The binder covered a surface of the target built from strands and loops on one side and helices on the other, with exposed aromatic side chains and a basic patch at one edge. The target was a pyridoxamine 5'-phosphate oxidase N-terminal domain-containing protein from Actinomycetes.

Target sequence: MKTFDEGAARAFLAEPHVGVLAVAADGGPPAATPLWYVAEDDGTVWLVTSPTTRKARLLPGSGAATLVVHTVSPRTRFVSVDLELTDRSPATAQESRAIASRYLSGDALEGYLQFAQDHLGEEERFTFTPTRYRFADLTM

Starting binder, a 63-residue minibinder: DLDEYIESLVSIMRLVSPEMADRLEEFFREFVRRNEDSGESDPDEKEYMGDVFQWVMGEAASR

The two are predicted to dock like this:
């Protein structure tokens, strides 16, 4: 049948939008926060964060997350992607630069990378494999 | 150091939007002040401010 929605969903995710990552908690409300992410051509989704963040503390136990990205104008689009956690490793300087450079450039990028080095400690990369996409595009 | 954390984020935002940097600084300073007044420890204080920064900066980049 049609899987057109998955291709469009992946193309939308590849654009540098801000996503909301939701991570289930055992017995309480989930972590649900806006964040920067990377969506690779092969479907892999990854992000970096400090191991002290609530999302990072919850991810090992949950093993899963949902990422929501949406826009209203000029294009009205939304994607929800269910994610399975497949790897957790120390973030490299190259990975930290790669994710930040989706959203920043020039002096702002270099400033952010210095900030991360000075204030965020040893960040970790969390890597996910998508398991389900829900996508809508109502741009007319 | 929370002050240095805030100053660093605000200085980055100022490279992109001086107006938003002023608003972000006011927001972060008020957020910290209210947390102190509440008497509750908030271990996620820096994470929240980082989330706000990534949200605002990413929206600016998206146009």
């Amino acid at each position: 049948m049609k899987t057109f929605d998955e291709g469009a969903a992946r193309a939308f995710l590849a654009e540098p939008h801000v996503g909301v990552l939701a991570v289930a908690a055992d017995g309480g409300p989930p972590a649900a926060t806006p964040l920067w992410y990377v969506a690779e051509d092969d479907g892999t989704v990854w992000l970096v964060t400090s191991p002290t963040t609530r999302k990072a503390r919850l991810l090992p136990g949950s093993g899963a997350a949902t990422l929501v990205v949406h826009t209203v104008s000029p294009r009205t689009r939304f994607v929800s992607v269910d994610l399975e956690l497949t790897d957790r490793s120390p973030a490299t300087a190259q990975e930290s630069r790669a994710i930040a450079s989706r959203y920043l450039s020039g002096d702002a990028l270099e400033g952010y990378l210095q900030f991360a080095q000075d204030h965020l400690g040893e960040e970790e990369r969390f890597t996910f494999t998508p398991t389900r996409y829900r996508f809508a595009d109502l741009t007319m | 150091d929370l002050d240095e954390y805030i100053e660093s984020l605000v200085s980055i935002m100022r490279l992109v939007s001086p107006e938003m940097a002023d608003r972000l600084e006011e927001f972060f300073r008020e957020f910290v002040r209210r947390n102190e007044d509440s008497g509750e420890s908030d271990p996620d204080e820096k994470e929240y401010m980082g989330d706000v920064f990534q949200w605002v900066m990413g929206e600016a980049a998206s146009r």

All structures and binding effects described here were computed, and none was measured in a laboratory.

The binder's first helix laid Tyr5, Ser8, Leu9, Ile12 and Leu15 along the target's helical stretch from Asp107 to His119. Its third helix set Phe53, Gln54 and Met57 around the target's Trp36, while Asp44, Glu47 and Asp51 formed salt bridges to the target's Arg57 and Lys55. Each mutant carried changes to the binder and was compared with its parent, the best design up to that point.

## Mutant 1: positions 12 and 61

The combination p.Ile12Asn/p.Ala61Glu was strongly disfavored by the calculation. In the first helix, Ile12 had nestled among the target's Ala108, Gly111, Tyr112 and Phe115. Asparagine kept only the packing on Gly111 and hydrogen-bonded to the Tyr112 backbone, probably a poor trade in so nonpolar a spot. Glu61, in the third helix, added the target's Leu104 to its Tyr103 contact, but the binder's Gln54 lost its hydrogen bond to Tyr112.

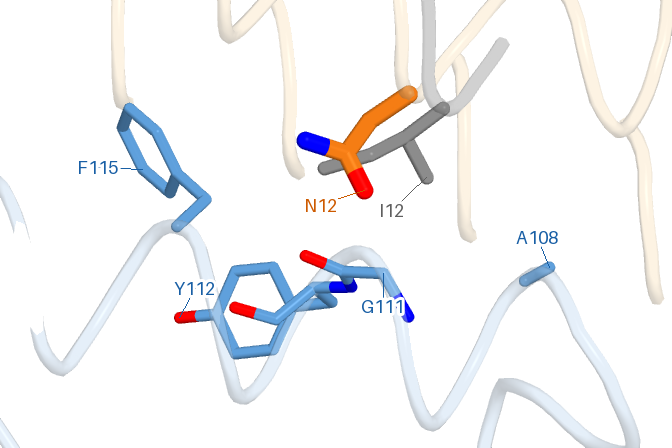
Close-up of p.Ile12Asn, with the old side chain gray, the new one orange, and target residues Ala108, Gly111, Tyr112 and Phe115 blue. Only one of the repeated predictions is pictured each time, with dashes for its possible hydrogen bonds; the discussion ignores those that don't recur across predictions.

## Mutant 2: positions 9, 12, 51 and 55

With p.Leu9Glu/p.Ile12Leu/p.Asp51Glu/p.Trp55Tyr, the modelled interface deteriorated. Glu9 still lay against the target's Phe115, putting a charge beside an aromatic face, and Leu12 missed Ala108. The longer Glu51 kept the target's Thr33 but gave up Pro34 and the Lys55 salt bridge, whereas Tyr55 preserved tryptophan's packing on Pro34. The binder's Gln54 again lost its bond to Tyr112.

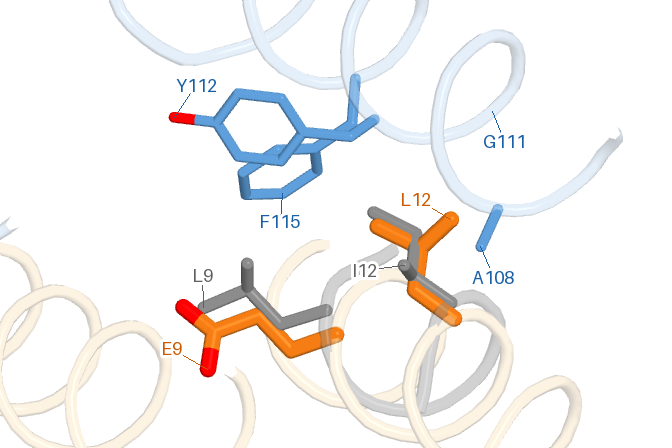
The changes p.Ile12Leu and p.Leu9Glu beside target residues Ala108, Gly111, Tyr112 and Phe115.

## Mutant 3: positions 9, 47, 58 and 61

The mutant p.Leu9Phe/p.Glu47Met/p.Gly58Leu/p.Ala61Val ranked worse than the parent. Phe9 stayed on the target's Phe115, but uncharged Met47 abandoned glutamate's contacts with Thr53, Arg54 and Lys55. Leu58 packed against the target's Val18, which glycine had only grazed, while Val61 loosened its hold on Tyr103. The binder's Tyr48 found new partners, yet Ile12 slipped off the target's Ala108 and Tyr112. The losses apparently outweighed the gains.

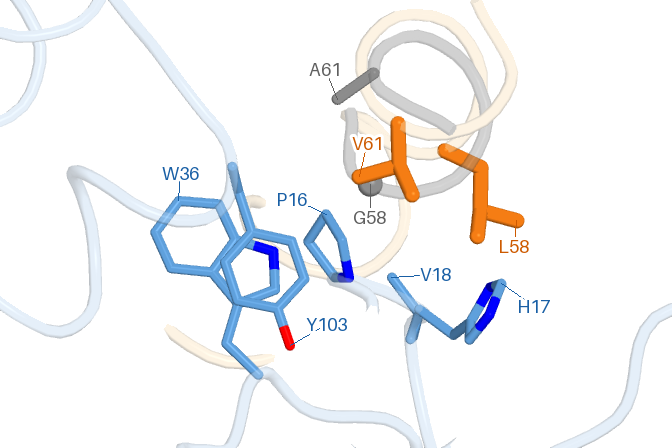
The changes p.Gly58Leu and p.Ala61Val with target residues Pro16, His17, Val18, Trp36 and Tyr103.

## Mutant 4: positions 5 and 51

Together, p.Tyr5Asn/p.Asp51Tyr were predicted to diminish binding sharply. Tyr5 had rested against the target's Phe115 and His119; asparagine still touched Phe115 but met His119 through a hydrogen bond. Tyr51 retained the target's Thr33 and Pro34 while replacing the Lys55 salt bridge with a hydrogen bond. Either the lost ring or the lost charge could have been responsible.

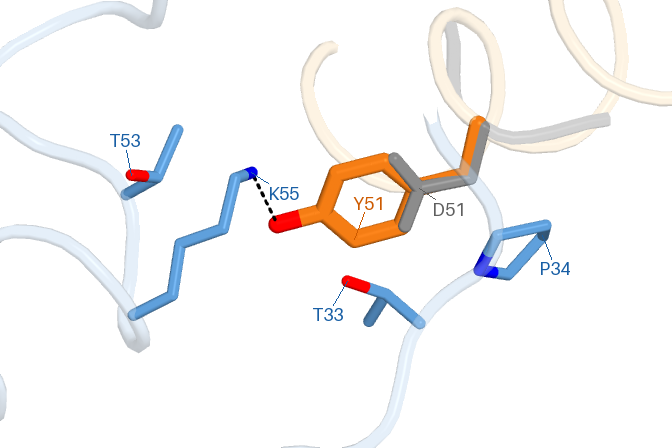
The change p.Asp51Tyr with target residues Thr33, Pro34, Thr53 and Lys55.

## Mutant 5: positions 9, 12, 16 and 59

The set p.Leu9Asp/p.Ile12Leu/p.Val16Ser/p.Glu59Ala ranked far worse. Asp9 placed a carboxylate on the target's Phe115, Leu12 again missed Ala108, and Ser16 lost valine's faint contact with that alanine. Ala59, like glutamate, only brushed the target's Val18. The binder's Gln54 and Met57 also let go of Tyr112 and Trp36, respectively. A less hydrophobic first helix may have unsettled the neighboring contacts.

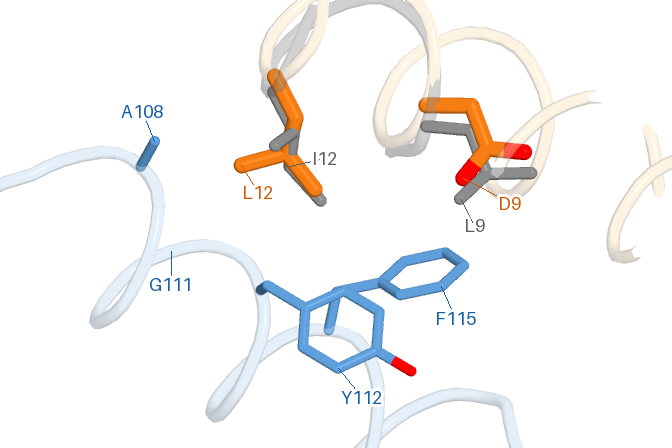
The changes p.Ile12Leu and p.Leu9Asp against target residues Ala108, Gly111, Tyr112 and Phe115.

## Mutant 6: positions 45 and 50

With p.Glu45Val/p.Gly50Leu, the modelled interface improved. Neither third-helix position had made steady contact with the target, and Val45 still made none. Leu50, however, reached the target's Phe115 and Leu120. Covering that nonpolar surface, with a residue that also suits a helix better than glycine, was the likeliest benefit, although it was not tested alone. The binder's Phe53 and Gln54 each lost an interaction with the target's Trp36. This mutant became the parent.

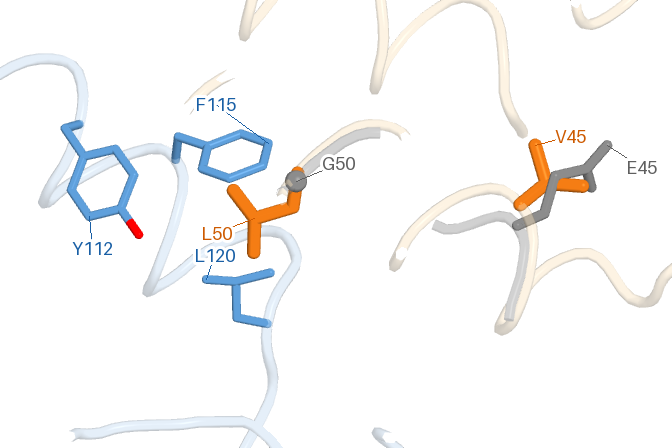
The changes p.Gly50Leu and p.Glu45Val, drawn with target residues Tyr112, Phe115 and Leu120.

## Mutant 7: positions 5, 9, 47 and 50

The calculation heavily disfavored p.Tyr5Arg/p.Leu9Val/p.Glu47Asp/p.Leu50Ala. Arg5 kept the target's Phe115 and His119, adding a hydrogen bond to the latter's backbone, and Val9 stayed on Phe115. The shorter Asp47 retained the target's Thr53 but exchanged its Arg54 and Lys55 bonds for one to Thr52. Ala50 left Phe115 and scarcely reached Leu120, consistent with that spot preferring a larger side chain.

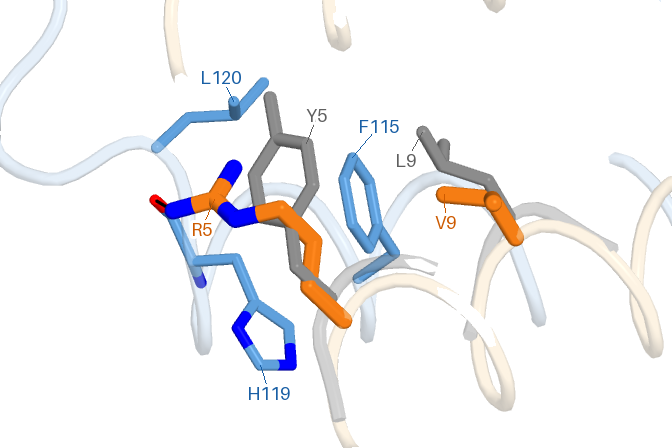
The changes p.Tyr5Arg and p.Leu9Val near target residues Phe115, His119 and Leu120.

## Mutant 8: positions 1, 20, 44 and 55

The combination p.Asp1Gly/p.Met20Glu/p.Asp44Glu/p.Trp55Phe was predicted to boost binding. Positions 1, 20 and 44 had no steady target contact in either parent or mutant. Phe55 packed on the target's Pro34 as tryptophan had, so a smaller ring seemed sufficient. The binder's Ser8 gained a hydrogen bond to the target's His119, while Asp51 lost its salt bridge to Lys55. These shifts did not clearly explain the gain. All four changes were carried forward.

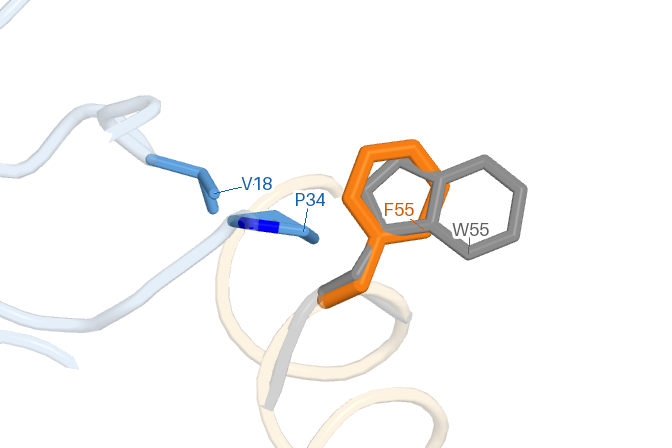
The change p.Trp55Phe beside target residues Val18 and Pro34.

## Mutant 9: positions 5 and 9

Under p.Tyr5Ser/p.Leu9Met, the modelled interface deteriorated badly. Met9 maintained leucine's contact with the target's Phe115, but Ser5 replaced tyrosine's packing on Phe115 and His119 with a hydrogen bond to His119. Contacts elsewhere came and went, including a restored salt bridge from the binder's Asp51. As with asparagine and arginine, polar bonding seemed a poor substitute for the broad ring at position 5.

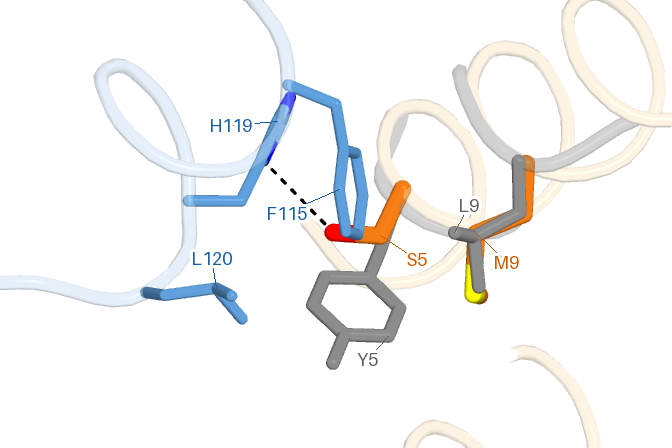
The changes p.Tyr5Ser and p.Leu9Met with target residues Phe115, His119 and Leu120.

## Mutant 10: positions 13 and 60

The pair p.Met13Ala/p.Ala60Leu was favored by the calculation. Neither position, in the first and third helices respectively, touched the target steadily before or after, and the binder's Ser8 lost its bond to the target's His119. Altered packing within the binder might have helped, but the interface offered no explanation. This mutant took over as parent.

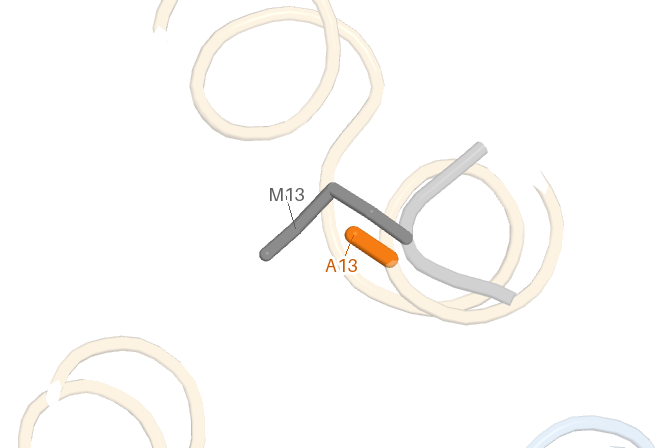
The change p.Met13Ala, with no target residue near enough to draw.

## Mutant 11: positions 24 and 41

The mutant p.Leu24Met/p.Ser41Thr ranked level with the parent, which was retained. These conservative changes, in the second helix and the following loop, made no steady target contact. New packing between the binder's Glu59 and the target's Val18 brought no evident advantage.

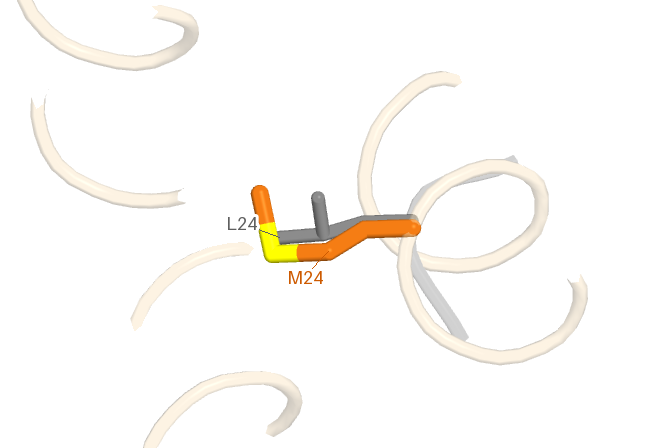
The change p.Leu24Met, with no target residue in drawing range.

## Mutant 12: positions 29 and 40

With p.Arg29Tyr/p.Glu40Ile, predicted binding was essentially unchanged. Both removed a charge away from the interface, in the second helix and the loop. The binder's Phe55 and Glu59 gained packing on the target's Val18, but the parent stayed in place.

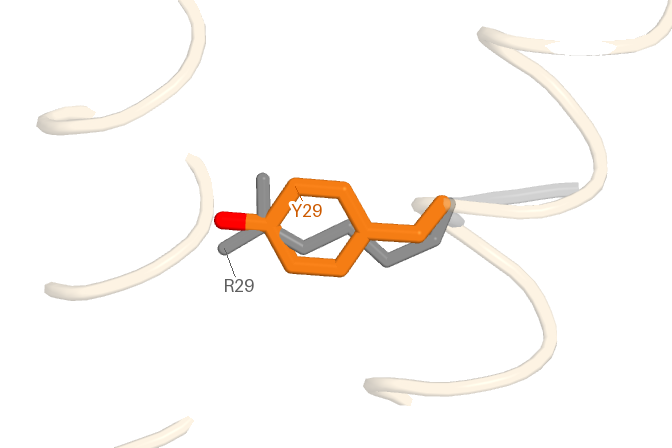
The change p.Arg29Tyr, with no target residue close enough to show.

## Mutant 13: positions 23 and 26

The calculation was indifferent to p.Arg23Leu/p.Glu26Lys, and neither change was kept. One removed a charge and the other reversed one, but these second-helix positions had no steady target partner, which probably explained the tolerance.

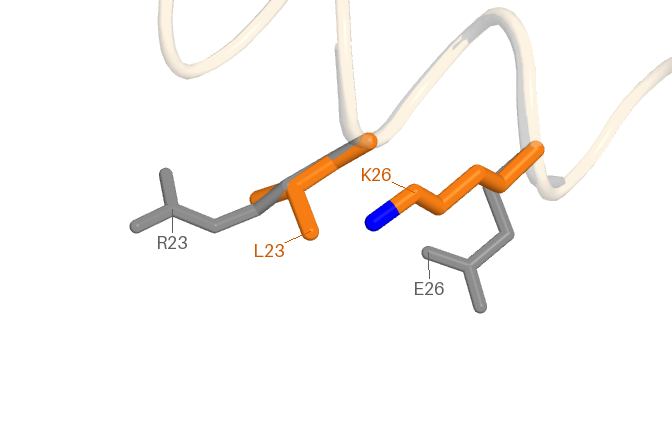
The changes p.Arg23Leu and p.Glu26Lys, with no target residue near enough to appear.

## Mutant 14: positions 8 and 15

After p.Ser8Gln/p.Leu15Met, the modelled interface was about as good as before. Gln8 kept serine's contact with the target's Phe115 and extended to hydrogen-bond with Asp118 and His119. Met15 sat on the target's Asp107 and Ala108, just as leucine had. The added bonds may merely have replaced bonds to water, and the parent was retained.

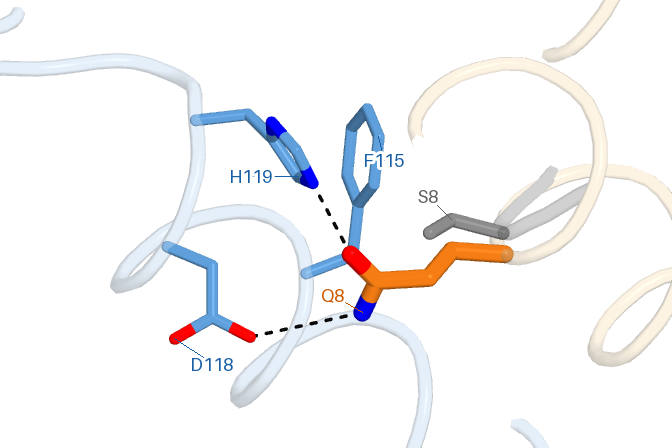
The change p.Ser8Gln with target residues Phe115, Asp118 and His119.

## Mutant 15: positions 5, 12, 50 and 53

The set p.Tyr5Gln/p.Ile12Glu/p.Leu50Met/p.Phe53Leu was predicted to diminish binding greatly, and the binder shifted on the target. Gln5 left the target's Phe115 and His119 for Gln114 and Asp118, while Glu12 lost isoleucine's snug seat. Met50 kept the target's Leu120 and added Tyr112, but Leu53 surrendered phenylalanine's packing on Trp36 and Tyr112. Removing several hydrophobic anchors at once plausibly let the binder slide.

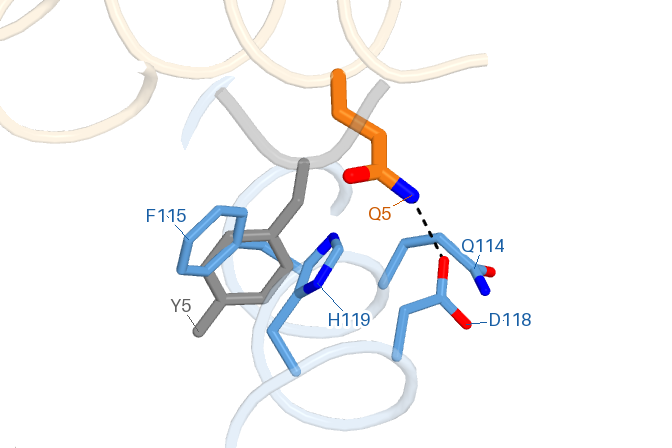
The change p.Tyr5Gln, with the old binder laid onto the new pose, beside target residues Gln114, Phe115, Asp118 and His119.

## Mutant 16: positions 16 and 58

The pair p.Val16Ala/p.Gly58Ala ranked much worse, and no reliable binding arrangement emerged. Val16 had lightly touched the target's Leu104 and Ala108, and Gly58 had skimmed Pro16, Val18, Trp36 and Tyr103. Crowding at position 58 was conceivable, but the bulkier leucine had still allowed docking in mutant 3, so the cause remained unclear.

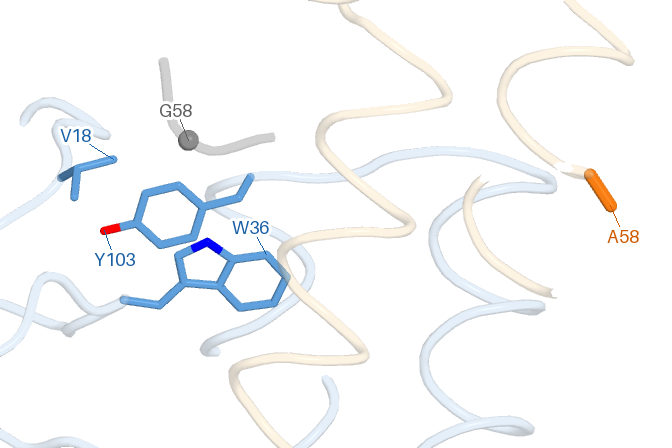
The change p.Gly58Ala, laid onto the parent's pose, with target residues Val18, Trp36 and Tyr103.

## Mutant 17: positions 16, 47, 53 and 59

The combination p.Val16Pro/p.Glu47Lys/p.Phe53Pro/p.Glu59Lys was strongly disfavored, and the binder could not be placed with confidence. Prolines probably disrupted the first and third helices, and Pro53 also removed the ring that had met the target's Trp36 and Tyr112. Lys47 put positive charge where glutamate had faced the target's basic patch. Position 59 had been only marginally in touch with the target's Val18.

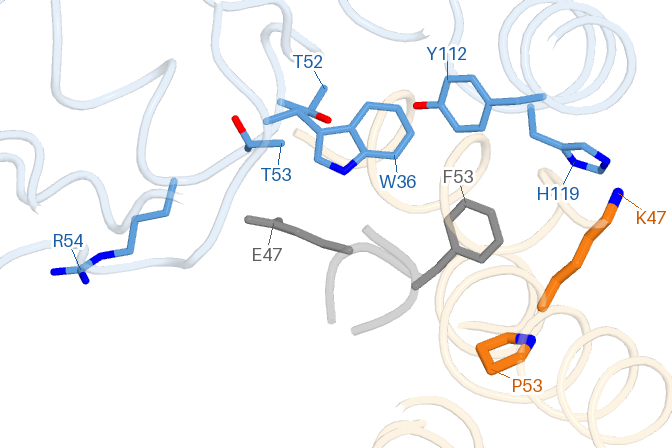
The changes p.Glu47Lys and p.Phe53Pro, laid onto the parent's pose, with target residues Trp36, Thr52, Thr53, Arg54, Tyr112 and His119.

## Mutant 18: positions 9, 54, 59 and 61

With p.Leu9Tyr/p.Gln54Phe/p.Glu59Asp/p.Ala61Trp, the modelled interface deteriorated severely. Tyr9 stayed on the target's Phe115, but the binder's Ile12 lost that contact. Phe54 preserved its packing and backbone bond with the target's Trp36, yet could only pack against Tyr112, where glutamine had hydrogen-bonded. Asp59 remained peripheral, and Trp61 left the target's Tyr103 for Glu15, Pro16 and His17. The added rings may have been too bulky for the original fit.

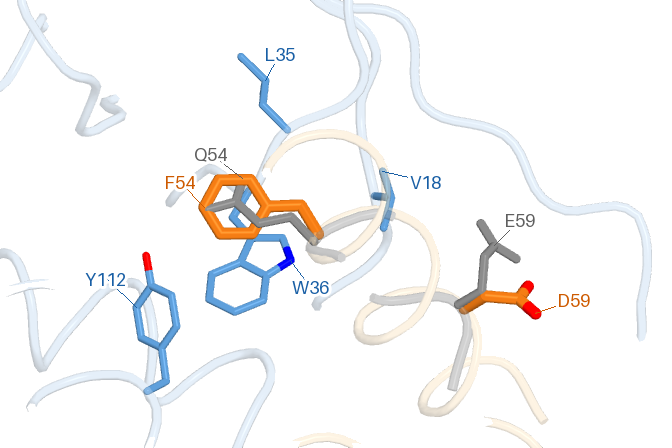
The changes p.Gln54Phe and p.Glu59Asp with target residues Val18, Leu35, Trp36 and Tyr112.

## What the target wanted

The best design was mutant 10, which accumulated p.Asp1Gly/p.Met13Ala/p.Met20Glu/p.Asp44Glu/p.Glu45Val/p.Gly50Leu/p.Trp55Phe/p.Ala60Leu. It ranked far better than the starting binder, with a confidently predicted interface.

Final sequence: GLDEYIESLVSIARLVSPEEADRLEEFFREFVRRNEDSGESDPEVKEYMLDVFQFVMGELASR

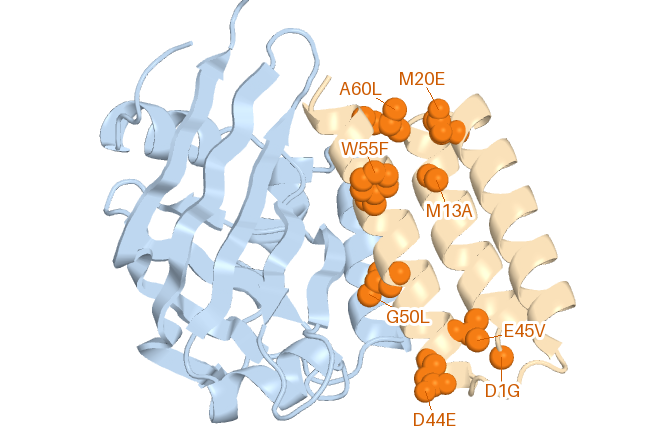
The final complex, with the target pale blue, the binder pale orange, and side chains that differ from the start as orange spheres.

Every mutant combined changes, so preferences at single positions remained inferences. On the binder's first helix, the predictions favored a hydrophobic face: an aromatic ring at position 5 against the target's Phe115 and His119, leucine at 9 on Phe115, and isoleucine at 12 spanning Ala108 to Phe115. Positions 8 and 15 tolerated glutamine and methionine.

On the third helix, they favored a sizeable nonpolar side chain at 50 for the target's Leu120, phenylalanine at 53 against Trp36 and Tyr112, and glutamine at 54 hydrogen-bonding to both. Glutamate at 47 met the target's Thr53 and Arg54, a ring at 55 covered Pro34, methionine at 57 lay on Leu104, and a small alanine at 61 fitted Tyr103. The tested second-helix and loop positions were permissive.

The predictions argued against polar replacements at binder positions 5 and 12, acids at 9, prolines within the helices, and altering Val16 and Gly58 together. Above all, they disfavored trading nonpolar packing around the target's Tyr112 and Phe115 for extra hydrogen bonds.